# An antibody Fv against a UPF0033 domain-containing protein

Target, a UPF0033 domain-containing protein from Gammaproteobacteria (the sequence may be one domain of it): MSSEPLEIDARGLMCPLPLLRLKKALVSVEVGERVRILATDPAARLDFGVFLEQAGHLQITCEEHGEWLCFVIEKGPKTS

Starting binder, an antibody Fv with a heavy and a light chain: VH: DVQLQESGPSLVKPSQTLSLTCSVTGDSIKRDDWSWIRKFPGNRLEYMGYVSYLGRIYYNPSLKSRISITRDTSKNQYYLDLNSVTTEDTATYYCANDLDDYWGQGTLVTVSA VL: DIVLTQSPATLSVTPGNSVSLSCRASQSVSNSLHWYQQKSHESPRLLIKFVTYSASGIPSRFSGSGSGTDFTLSINSVETEDFGMYFCQQEKGEPATFGGGTKLEIK

Predicted starting complex, target first:
């Protein structure tokens, strides 16, 4: 049975809530698993980008759907 | 291992400010997000707010006019101030790190004349 | 605010039997539904996050299911250490809210 990414709907939430939801989802999955997060806050693209770089996670895609964004993120290996 | 401990007065008079400290050991508070949650008599839980690792603040809208959450990274502590308290603010107050499920033991604060 | 209604308010069970606890949301919370346990004189403990993901160190007898507005926490073969309060929490809306709890007690 194929596995779908854990999907987090953060649309309608403003900074800093979307990033908090993303972090919580990423600690809930295993390395190599993916999370999908939906956001309307225009700051999300930059906020997620900075966090993912610092935490070692990989942004797989970011799709624009008019007024909202859909990110797919893969959990990277934990660093000390 | 990470430990959190609430400290502050157990009795506060109505109209005063309730002030609590959460002391964190075993990890640096500047690397994570930290929250306050309270449990009223009758087992009702309320998420009060948090401070992010970047120092950004979120408050529950129902408390926004009365609540202040701050931190002092040099002391590895973060704080709750709740202004203009009433008897309805009587609760057990918890500091917590929701990401890794670390909680303090909780401190009962009674608001009474 | 999104209201979470938990039922039953109290559930009496003999150890070894299985139970299901219900959490119903006033509007869709998507997958952002979590379950906590709180035993007497203890802090809350996260059991299940995002409906079905077990928290670290949680026994496999705990599982979650549901979607949207209707969610269930299942406990297979209840052990004596499982008695206490169980709360659901949603983080879809602002603010995050908790259900009123279900007390699991020995029959």
């Amino acid at each position: 049975m194929s596995s779908e990414p854990l999907e987090i709907d953060a649309r309608g939430l403003m900074c800093p809530l979307p990033l908090l939801r993303l972090k919580k989802a990423l600690v809930s999955v295993e390395v190599g698993e993916r999370v999908r997060i939906l956001a309307t806050d225009p700051a999300a693209r930059l906020d997620f980008g900075v966090f993912l770089e610092q935490a070692g996670h990989l942004q797989i895609t970011c799709e624009e759907h008019g007024e909202w964004l859909c990110f797919v993120i893969e959990k990277g290996p934990k660093t000390s | 291992d990470v430990q959190l401990q609430e400290s502050g007065p157990s009795l506060v008079k109505p109209s005063q400010t309730l002030s609590l400290t959460c002391s964190v050991t075993g990890d640096s508070i500047k690397r994570d997000d930290w929250s306050w949650i309270r449990k009223f008599p009758g087992n009702r839980l309320e998420y009060m707010g948090y401070v992010s690792y970047l120092g950004r603040i979120y408050y529950n809208p129902s408390l926004k006019s009365r609540i202040s959450i701050t931190r002092d990274t040099s002391k590895n502590q973060y704080y709750l101030d709740l202004n203009s308290v009433t008897t309805e603010d009587t609760a057990t107050y918890y500091c917590a790190n929701d990401l890794d499920d670390y909680w303090g033991q909780g401190t009962l604060v009674t608001v009474s004349a | 605010d999104i209201v979470l209604t938990q039922s039953p308010a109290t559930l009496s069970v003999t150890p070894g039997n299985s139970v299901s606890l219900s959490c119903r949301a006033s509007q869709s919370v998507s997958n952002s539904l979590h379950w906590y346990q709180q035993k007497s004189h203890e802090s809350p403990r996260l059991l299940i996050k995002f409906v079905t993901y077990s928290a670290s160190g949680i026994p496999s007898r705990f599982s979650g299911s549901g979607s949207g507005t209707d969610f269930t926490l299942s406990i297979n073969s209840v052990e004596t250490e499982d008695f206490g309060m169980y709360f659901c929490q949603q983080e879809k809306g602002e603010p995050a809210t908790f259900g009123g709890g279900t007390k699991l007690e020995i029959k």

Residues were numbered sequentially along each chain as shown. Every structure here, and every gain or loss in binding, was computed rather than measured.

## The site

The binder faced a largely helical surface. One helical stretch of the target, L17 to S28, mixed greasy residues (L17, L19, L20, A25, V27) with basic ones (R21, K23, K24). A second contributed D47, V50, F51 and Q54. Strand residues L6 to D9 lined one side, and loop residues L13, C15, P16 and V29 completed the patch.

In the starting model, heavy-chain D33 formed a salt bridge with target K23, and heavy-chain R56 formed one with target D47. Heavy-chain Y50, Y53 and Y58 covered P16, L17, L19 and L20. Light-chain F50 sat among L6, I8, K24, A25 and S28, while light-chain E91 held R21 and K24.

## CDR-L3 beside R21 and K24

Round 1 combined heavy-chain Y58R in CDR-H2 with light-chain S30R/E91T in CDR-L1 and CDR-L3. The variant was predicted to bind far more weakly, and the baseline stayed. Y58 had rested on target L17, S30 had made no lasting contact, and E91 had paired with K24 and bonded to R21 through its backbone. The variant could not be placed reliably, so its new contacts cannot be read. Two added positive charges and one lost negative charge probably suited this basic surface poorly, but the three effects were not separated.

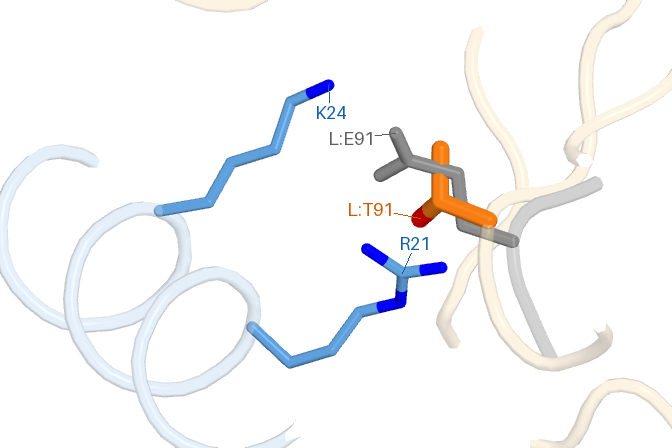
Light-chain E91T laid onto the earlier design's pose, with the old side chain gray, the new one orange, and target R21 and K24 blue. In every panel, a dashed line is a polar contact in that particular model; the text counts only contacts that most of the models share.

## CDR-H3 beside L20 and K24

Round 2 made one change, heavy-chain D98E in CDR-H3. The modelled interaction got stronger, and the variant became the baseline. D98 had only grazed target K24; E98 formed a salt bridge with it and also lay against L20. The extra length of glutamate, with the charge unchanged, likely explains the reach.

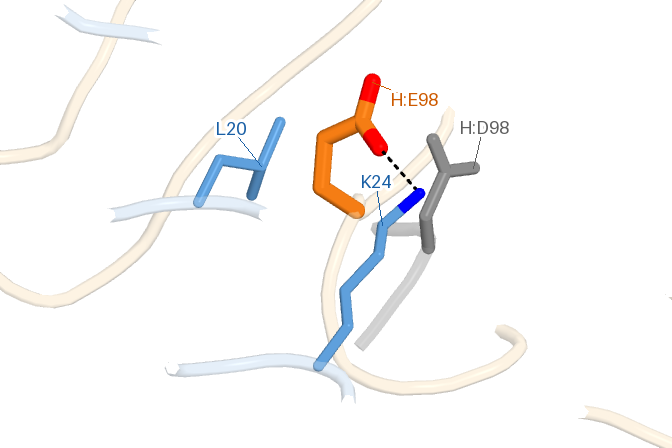
Heavy-chain D98E, with target L20 and K24.

Round 3 joined heavy-chain Y53L/E98Q to light-chain E91D. It was far inferior by the score, so the baseline was kept. Q98 still touched target L20 but lost its salt bridge with K24. L53 kept its contacts with L19 and K23, and D91 kept its salt bridge with K24 and its backbone bond to R21. The lost charge at position 98 is a plausible cause, though the round could not isolate it.

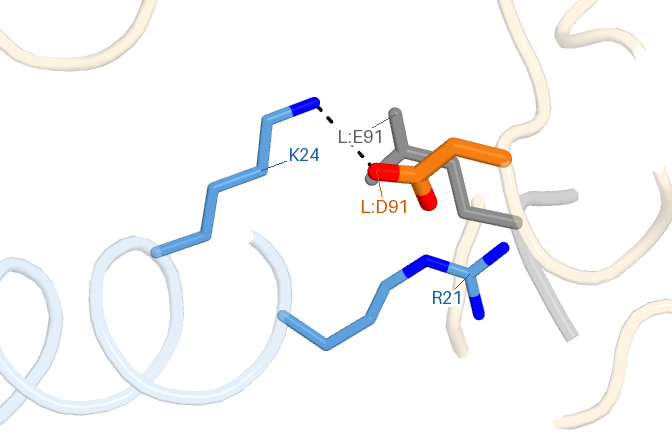
Light-chain E91D, with target R21 and K24.

## CDR-H2 over L19 and K23

Round 4 tested heavy-chain Y53L alone. Predicted affinity was lower, and the baseline did not change. Y53 had covered target L19 and K23; L53 lost L19 and kept only marginal contact with K23. Leucine is smaller than tyrosine and has no aromatic ring, which probably left this spot thinly covered.

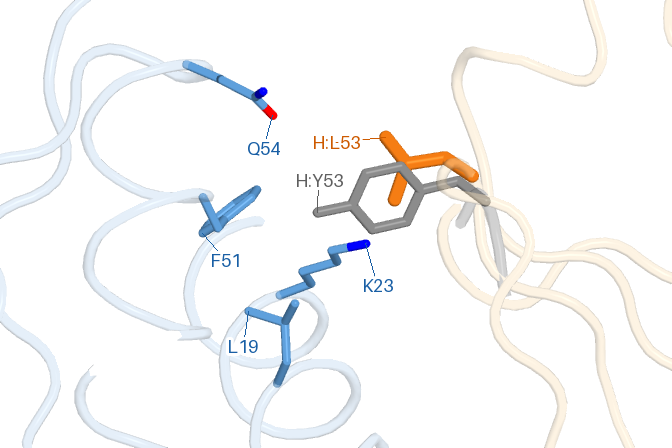
Heavy-chain Y53L, with target L19, K23, F51 and Q54.

## CDR-L2 and CDR-L3 together

Round 5 paired two light-chain changes, Y53R/E91D. The variant was predicted to bind more tightly and was carried forward. R53, in CDR-L2, stayed against target L6 and added a hydrogen bond to the backbone of S28. D91 kept its backbone bond to R21 and now formed salt bridges with both R21 and K24. Heavy-chain E98 gave up some contact with K24. The added polar contacts may account for the gain, but its split between the two changes is unknown.

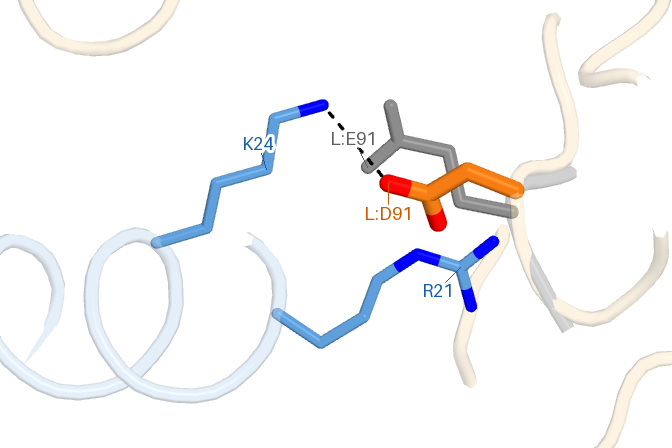
Light-chain E91D, with target R21 and K24.

## The CDR-H2 edge near P16

Round 6 tried heavy-chain I57W. The modelled interaction was essentially unchanged, and the baseline stayed. Both I57 and W57 made only marginal contact with target P16, so the larger aromatic side chain probably found little to cover. Light-chain E94 gained a contact with L13, with no visible benefit.

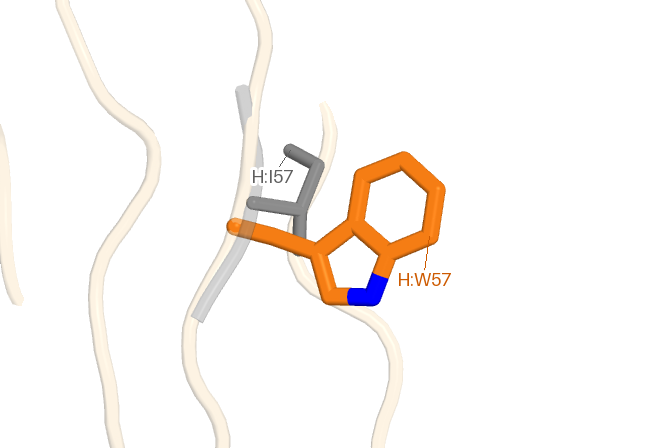
Heavy-chain I57W, with no target residue close enough to be drawn.

## CDR-L2 around L6 and S28

Round 7 combined heavy-chain Y53T with light-chain F50W/R53A. Predicted affinity was much lower, and the variant was dropped. T53 exchanged its predecessor's broad contact with target K23 for a hydrogen bond. W50 kept L6, I8, K24 and A25 and hydrogen-bonded to S28. A53 lost both L6 and the bond to the S28 backbone, and light-chain K49 also lost its bond to S28. Alanine is probably too short for position 53, but the round does not show how much that mattered.

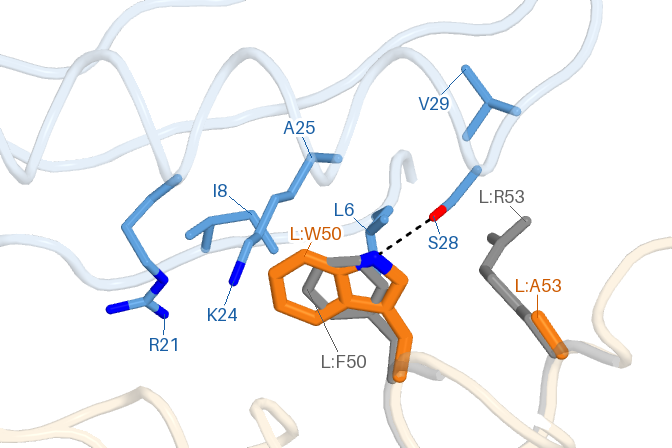
Light-chain F50W/R53A, with target L6, I8, R21, K24, A25, S28 and V29.

Round 8 paired heavy-chain Y58V with light-chain R53Y. The result was inferior by the score, leaving the baseline in place. V58 still touched target P16 and L17. Light-chain Y53 covered L6 and S28 but lacked arginine's hydrogen bond to the S28 backbone. Nearby, heavy-chain Y50 lost its contact with P16, including a hydrogen bond to that backbone. These lost polar contacts fit the drop, though neither change was tested alone.

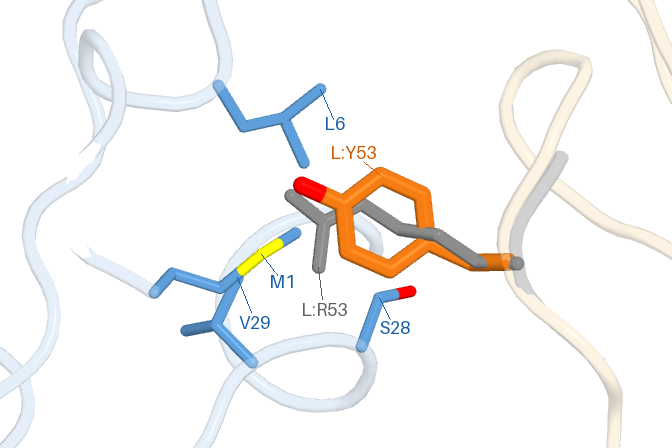
Light-chain R53Y, with target M1, L6, S28 and V29.

## Charge at light-chain position 91

Round 9 made the single change light-chain D91N. It was predicted to bind far more weakly, and D91 was retained. N91 kept the backbone bond and close contact with target R21, but the salt bridges with R21 and K24 disappeared. Heavy-chain Y50 also lost P16. Asparagine is close to aspartate in size but uncharged, so the missing negative charge is the likeliest reason.

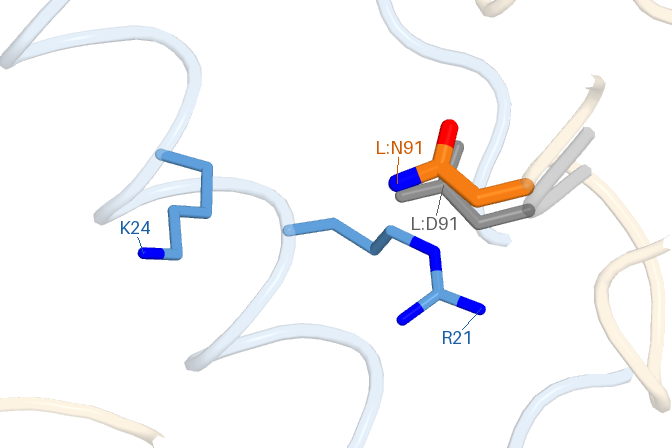
Light-chain D91N, with target R21 and K24.

## CDR-H3 over K23 and V27

Round 10 joined heavy-chain L99V to light-chain P95L. The modelled interaction became stronger, giving a new baseline. L99 had lain against target K23 and K24; V99 touched K23 and V27. Position 95, in CDR-L3, made no lasting contact before or after. The smaller valine may have fitted better beside V27, but P95L was not ruled out as a contributor.

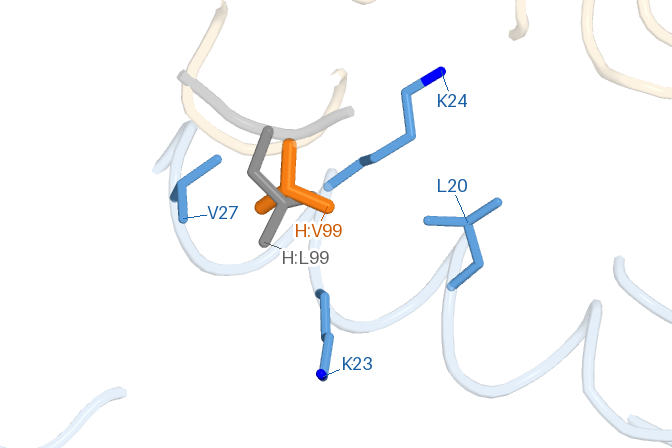
Heavy-chain L99V, with target L20, K23, K24 and V27.

Round 11 combined heavy-chain Y58R/V99L with light-chain F50D. The variant scored as greatly inferior, and the baseline remained. Y58 had covered target P16 and L17, V99 had met K23 and V27, and F50 had filled the space among L6, I8, K24, A25 and S28. The model again gave no dependable placement. A charged aspartate probably suited F50's mostly greasy surroundings badly, but any of the three changes could have contributed.

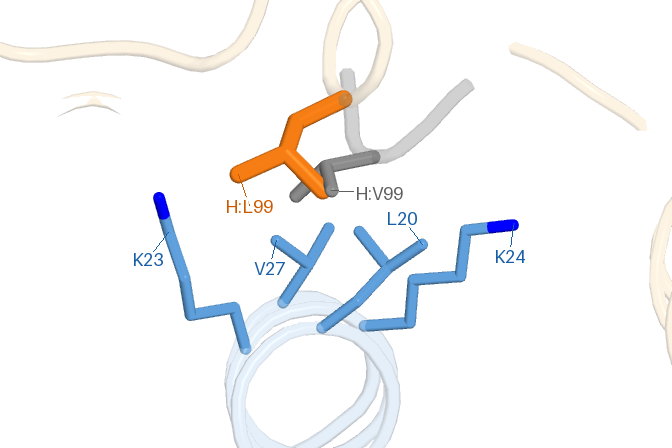
Heavy-chain V99L, with target L20, K23, K24 and V27.

## The edges of CDR-H2 and CDR-L3

Round 12 paired heavy-chain I57L with light-chain A96T. Predicted affinity held level, and the baseline was not replaced. L57, like I57, met target P16 only at the margin. A96 had made no steady contact, and T96 merely brushed R21. Both positions probably lay too far out for such modest changes to matter.

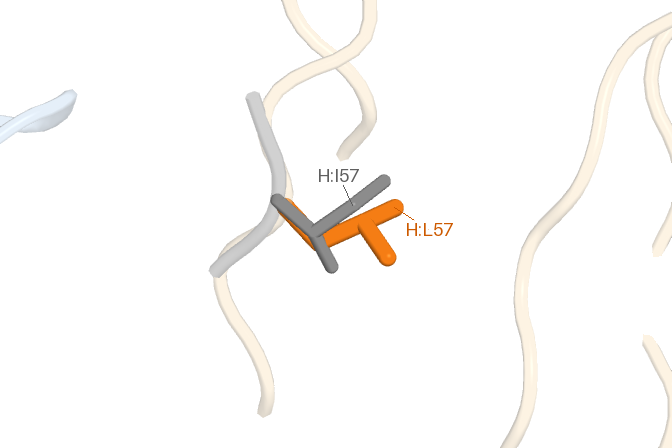
Heavy-chain I57L, with no target residue close enough to be drawn.

Round 13 combined heavy-chain I57V/V99L with light-chain E94F. The variant was predicted to bind much more weakly and was not carried forward. V57 lost its slight contact with target P16. L99 moved from K23 and V27 to K24, while F94 stayed on L17 as E94 had. Light-chain R53 gained a salt bridge with E33, yet heavy-chain Y50 and R56 lost contacts with P16 and C15. Poorer fit around L99 is one possible reason, but not an isolated one.

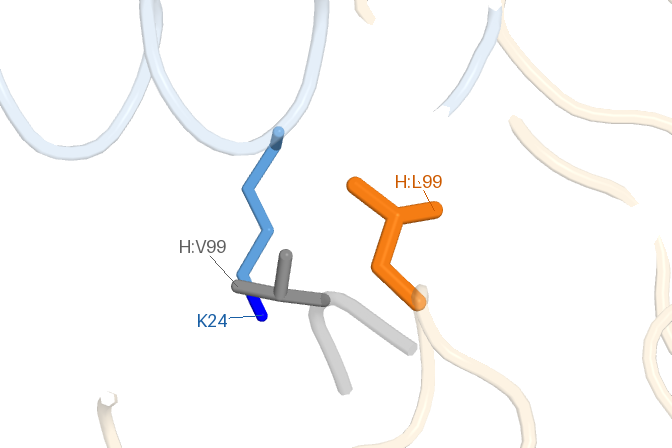
Heavy-chain V99L with the old binder laid onto the new pose, and target K24.

Round 14 joined heavy-chain Y53R to light-chain G93N. Predicted affinity was lower, so the baseline stood. Heavy-chain Y53 had covered target L19 and K23; R53 hydrogen-bonded to Q54 but put a positive charge near K23. G93 had bonded to R21 through its backbone, whereas N93 only skimmed L13. Repulsion from K23 and the lost R21 bond both fit the result, and their shares are unknown.

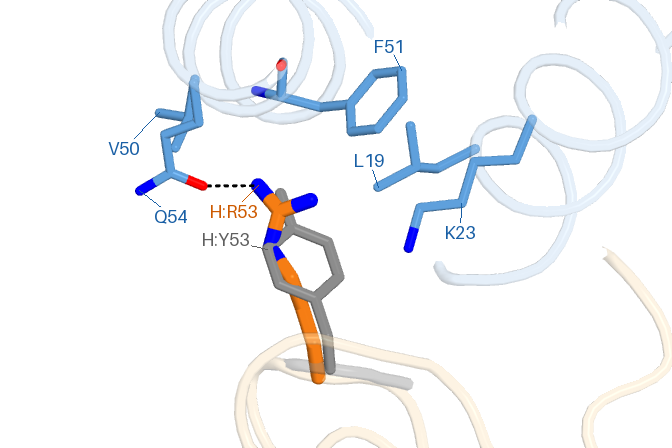
Heavy-chain Y53R, with target L19, K23, V50, F51 and Q54.

Round 15 tested light-chain A96T alone. The score showed no meaningful difference, and the baseline stayed. T96 made only a faint contact with target R21 where A96 had made none, probably too little to count.

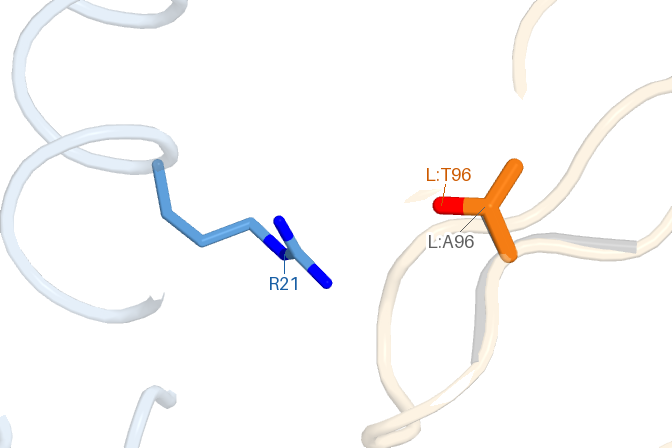
Light-chain A96T, with target R21.

Round 16 brought together heavy-chain S52D/I57L and light-chain A96T. The variant was superior by the score and became the baseline. Round 12 had tested the other two changes on the same baseline without effect, so the comparison points to S52D. The contacts do not explain why: D52, like S52, scarcely met target P16. Light-chain E94 gained a backbone bond to R21, but D91 lost its salt bridge there. A general attraction between the added negative charge and the basic surface is possible.

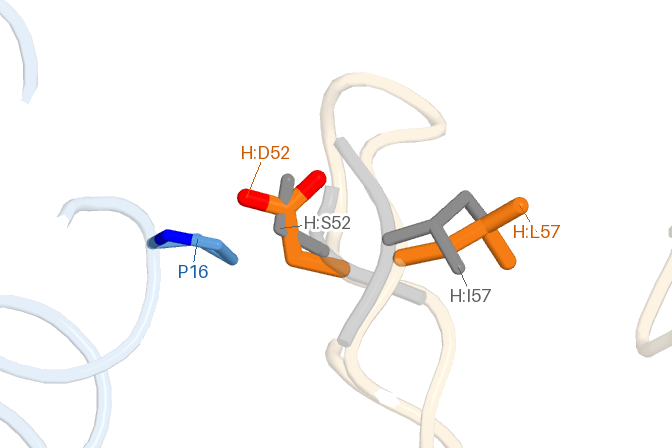
Heavy-chain S52D/I57L, with target P16.

## Light-chain positions 53 and 94

Round 17 paired the light-chain changes R53W/E94Y. The modelled interaction weakened, and the baseline was kept. W53 covered target L6 and S28 but lost arginine's bond to the S28 backbone. E94 had lain on L17 and bonded to R21 through its backbone; Y94 kept only faint contact with L13 and L17. Those lost hydrogen bonds probably outweighed the added aromatic surface, though the changes were not separated.

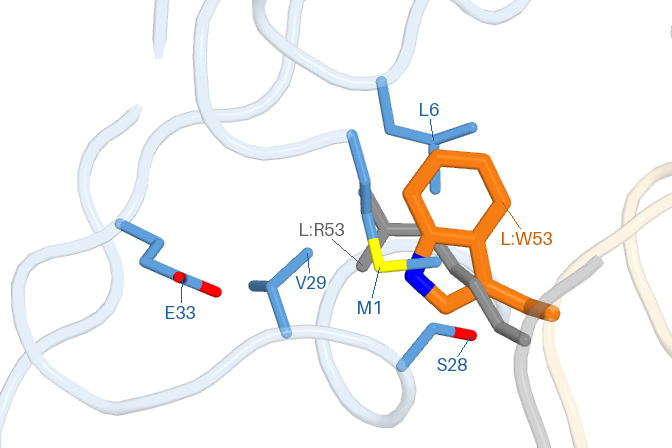
Light-chain R53W, with target M1, L6, S28, V29 and E33.

## The final design

The best design overall was the round 16 variant, predicted to bind far more tightly than the start. It carried heavy-chain S52D/I57L/D98E/L99V and light-chain Y53R/E91D/P95L/A96T.

Final binder: VH: DVQLQESGPSLVKPSQTLSLTCSVTGDSIKRDDWSWIRKFPGNRLEYMGYVDYLGRLYYNPSLKSRISITRDTSKNQYYLDLNSVTTEDTATYYCANEVDDYWGQGTLVTVSA VL: DIVLTQSPATLSVTPGNSVSLSCRASQSVSNSLHWYQQKSHESPRLLIKFVTRSASGIPSRFSGSGSGTDFTLSINSVETEDFGMYFCQQDKGELTTFGGGTKLEIK

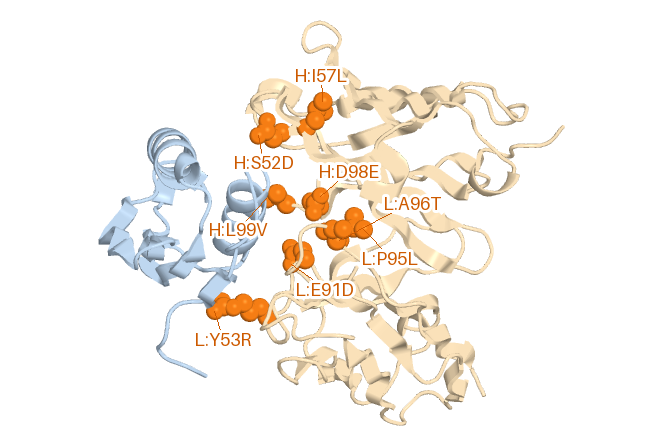
The whole final complex, with the target pale blue, the binder pale orange, and the side chains that differ from the start as orange spheres.

## What this target wants from a binder

The predictions favored negative charge facing the target's basic residues. Light-chain position 91 needed an acid: removing only its charge caused a large predicted loss. Aspartate and glutamate both served, and their ranking was never isolated. At heavy-chain 98, glutamate was favored over the shorter aspartate. Aspartate at heavy-chain 52 also appeared helpful, for reasons the contacts left open.

Heavy-chain 53 favored tyrosine over target L19 and K23. Leucine alone was worse, and threonine and arginine appeared only in combinations that fell. Light-chain 50 favored a greasy aromatic, with phenylalanine the best supported. Light-chain 53 favored arginine, which could reach both L6 and the S28 backbone, although it arrived alongside E91D. Valine at heavy-chain 99 and tyrosine at heavy-chain 58 were supported only by mixed rounds.

Heavy-chain 57 and light-chain 96 tolerated some substitutions and offered little to gain. The patterns to avoid were neutralizing the acids near R21 and K24, adding positive charge beside K23, and trimming the side chains that covered L19 or L6.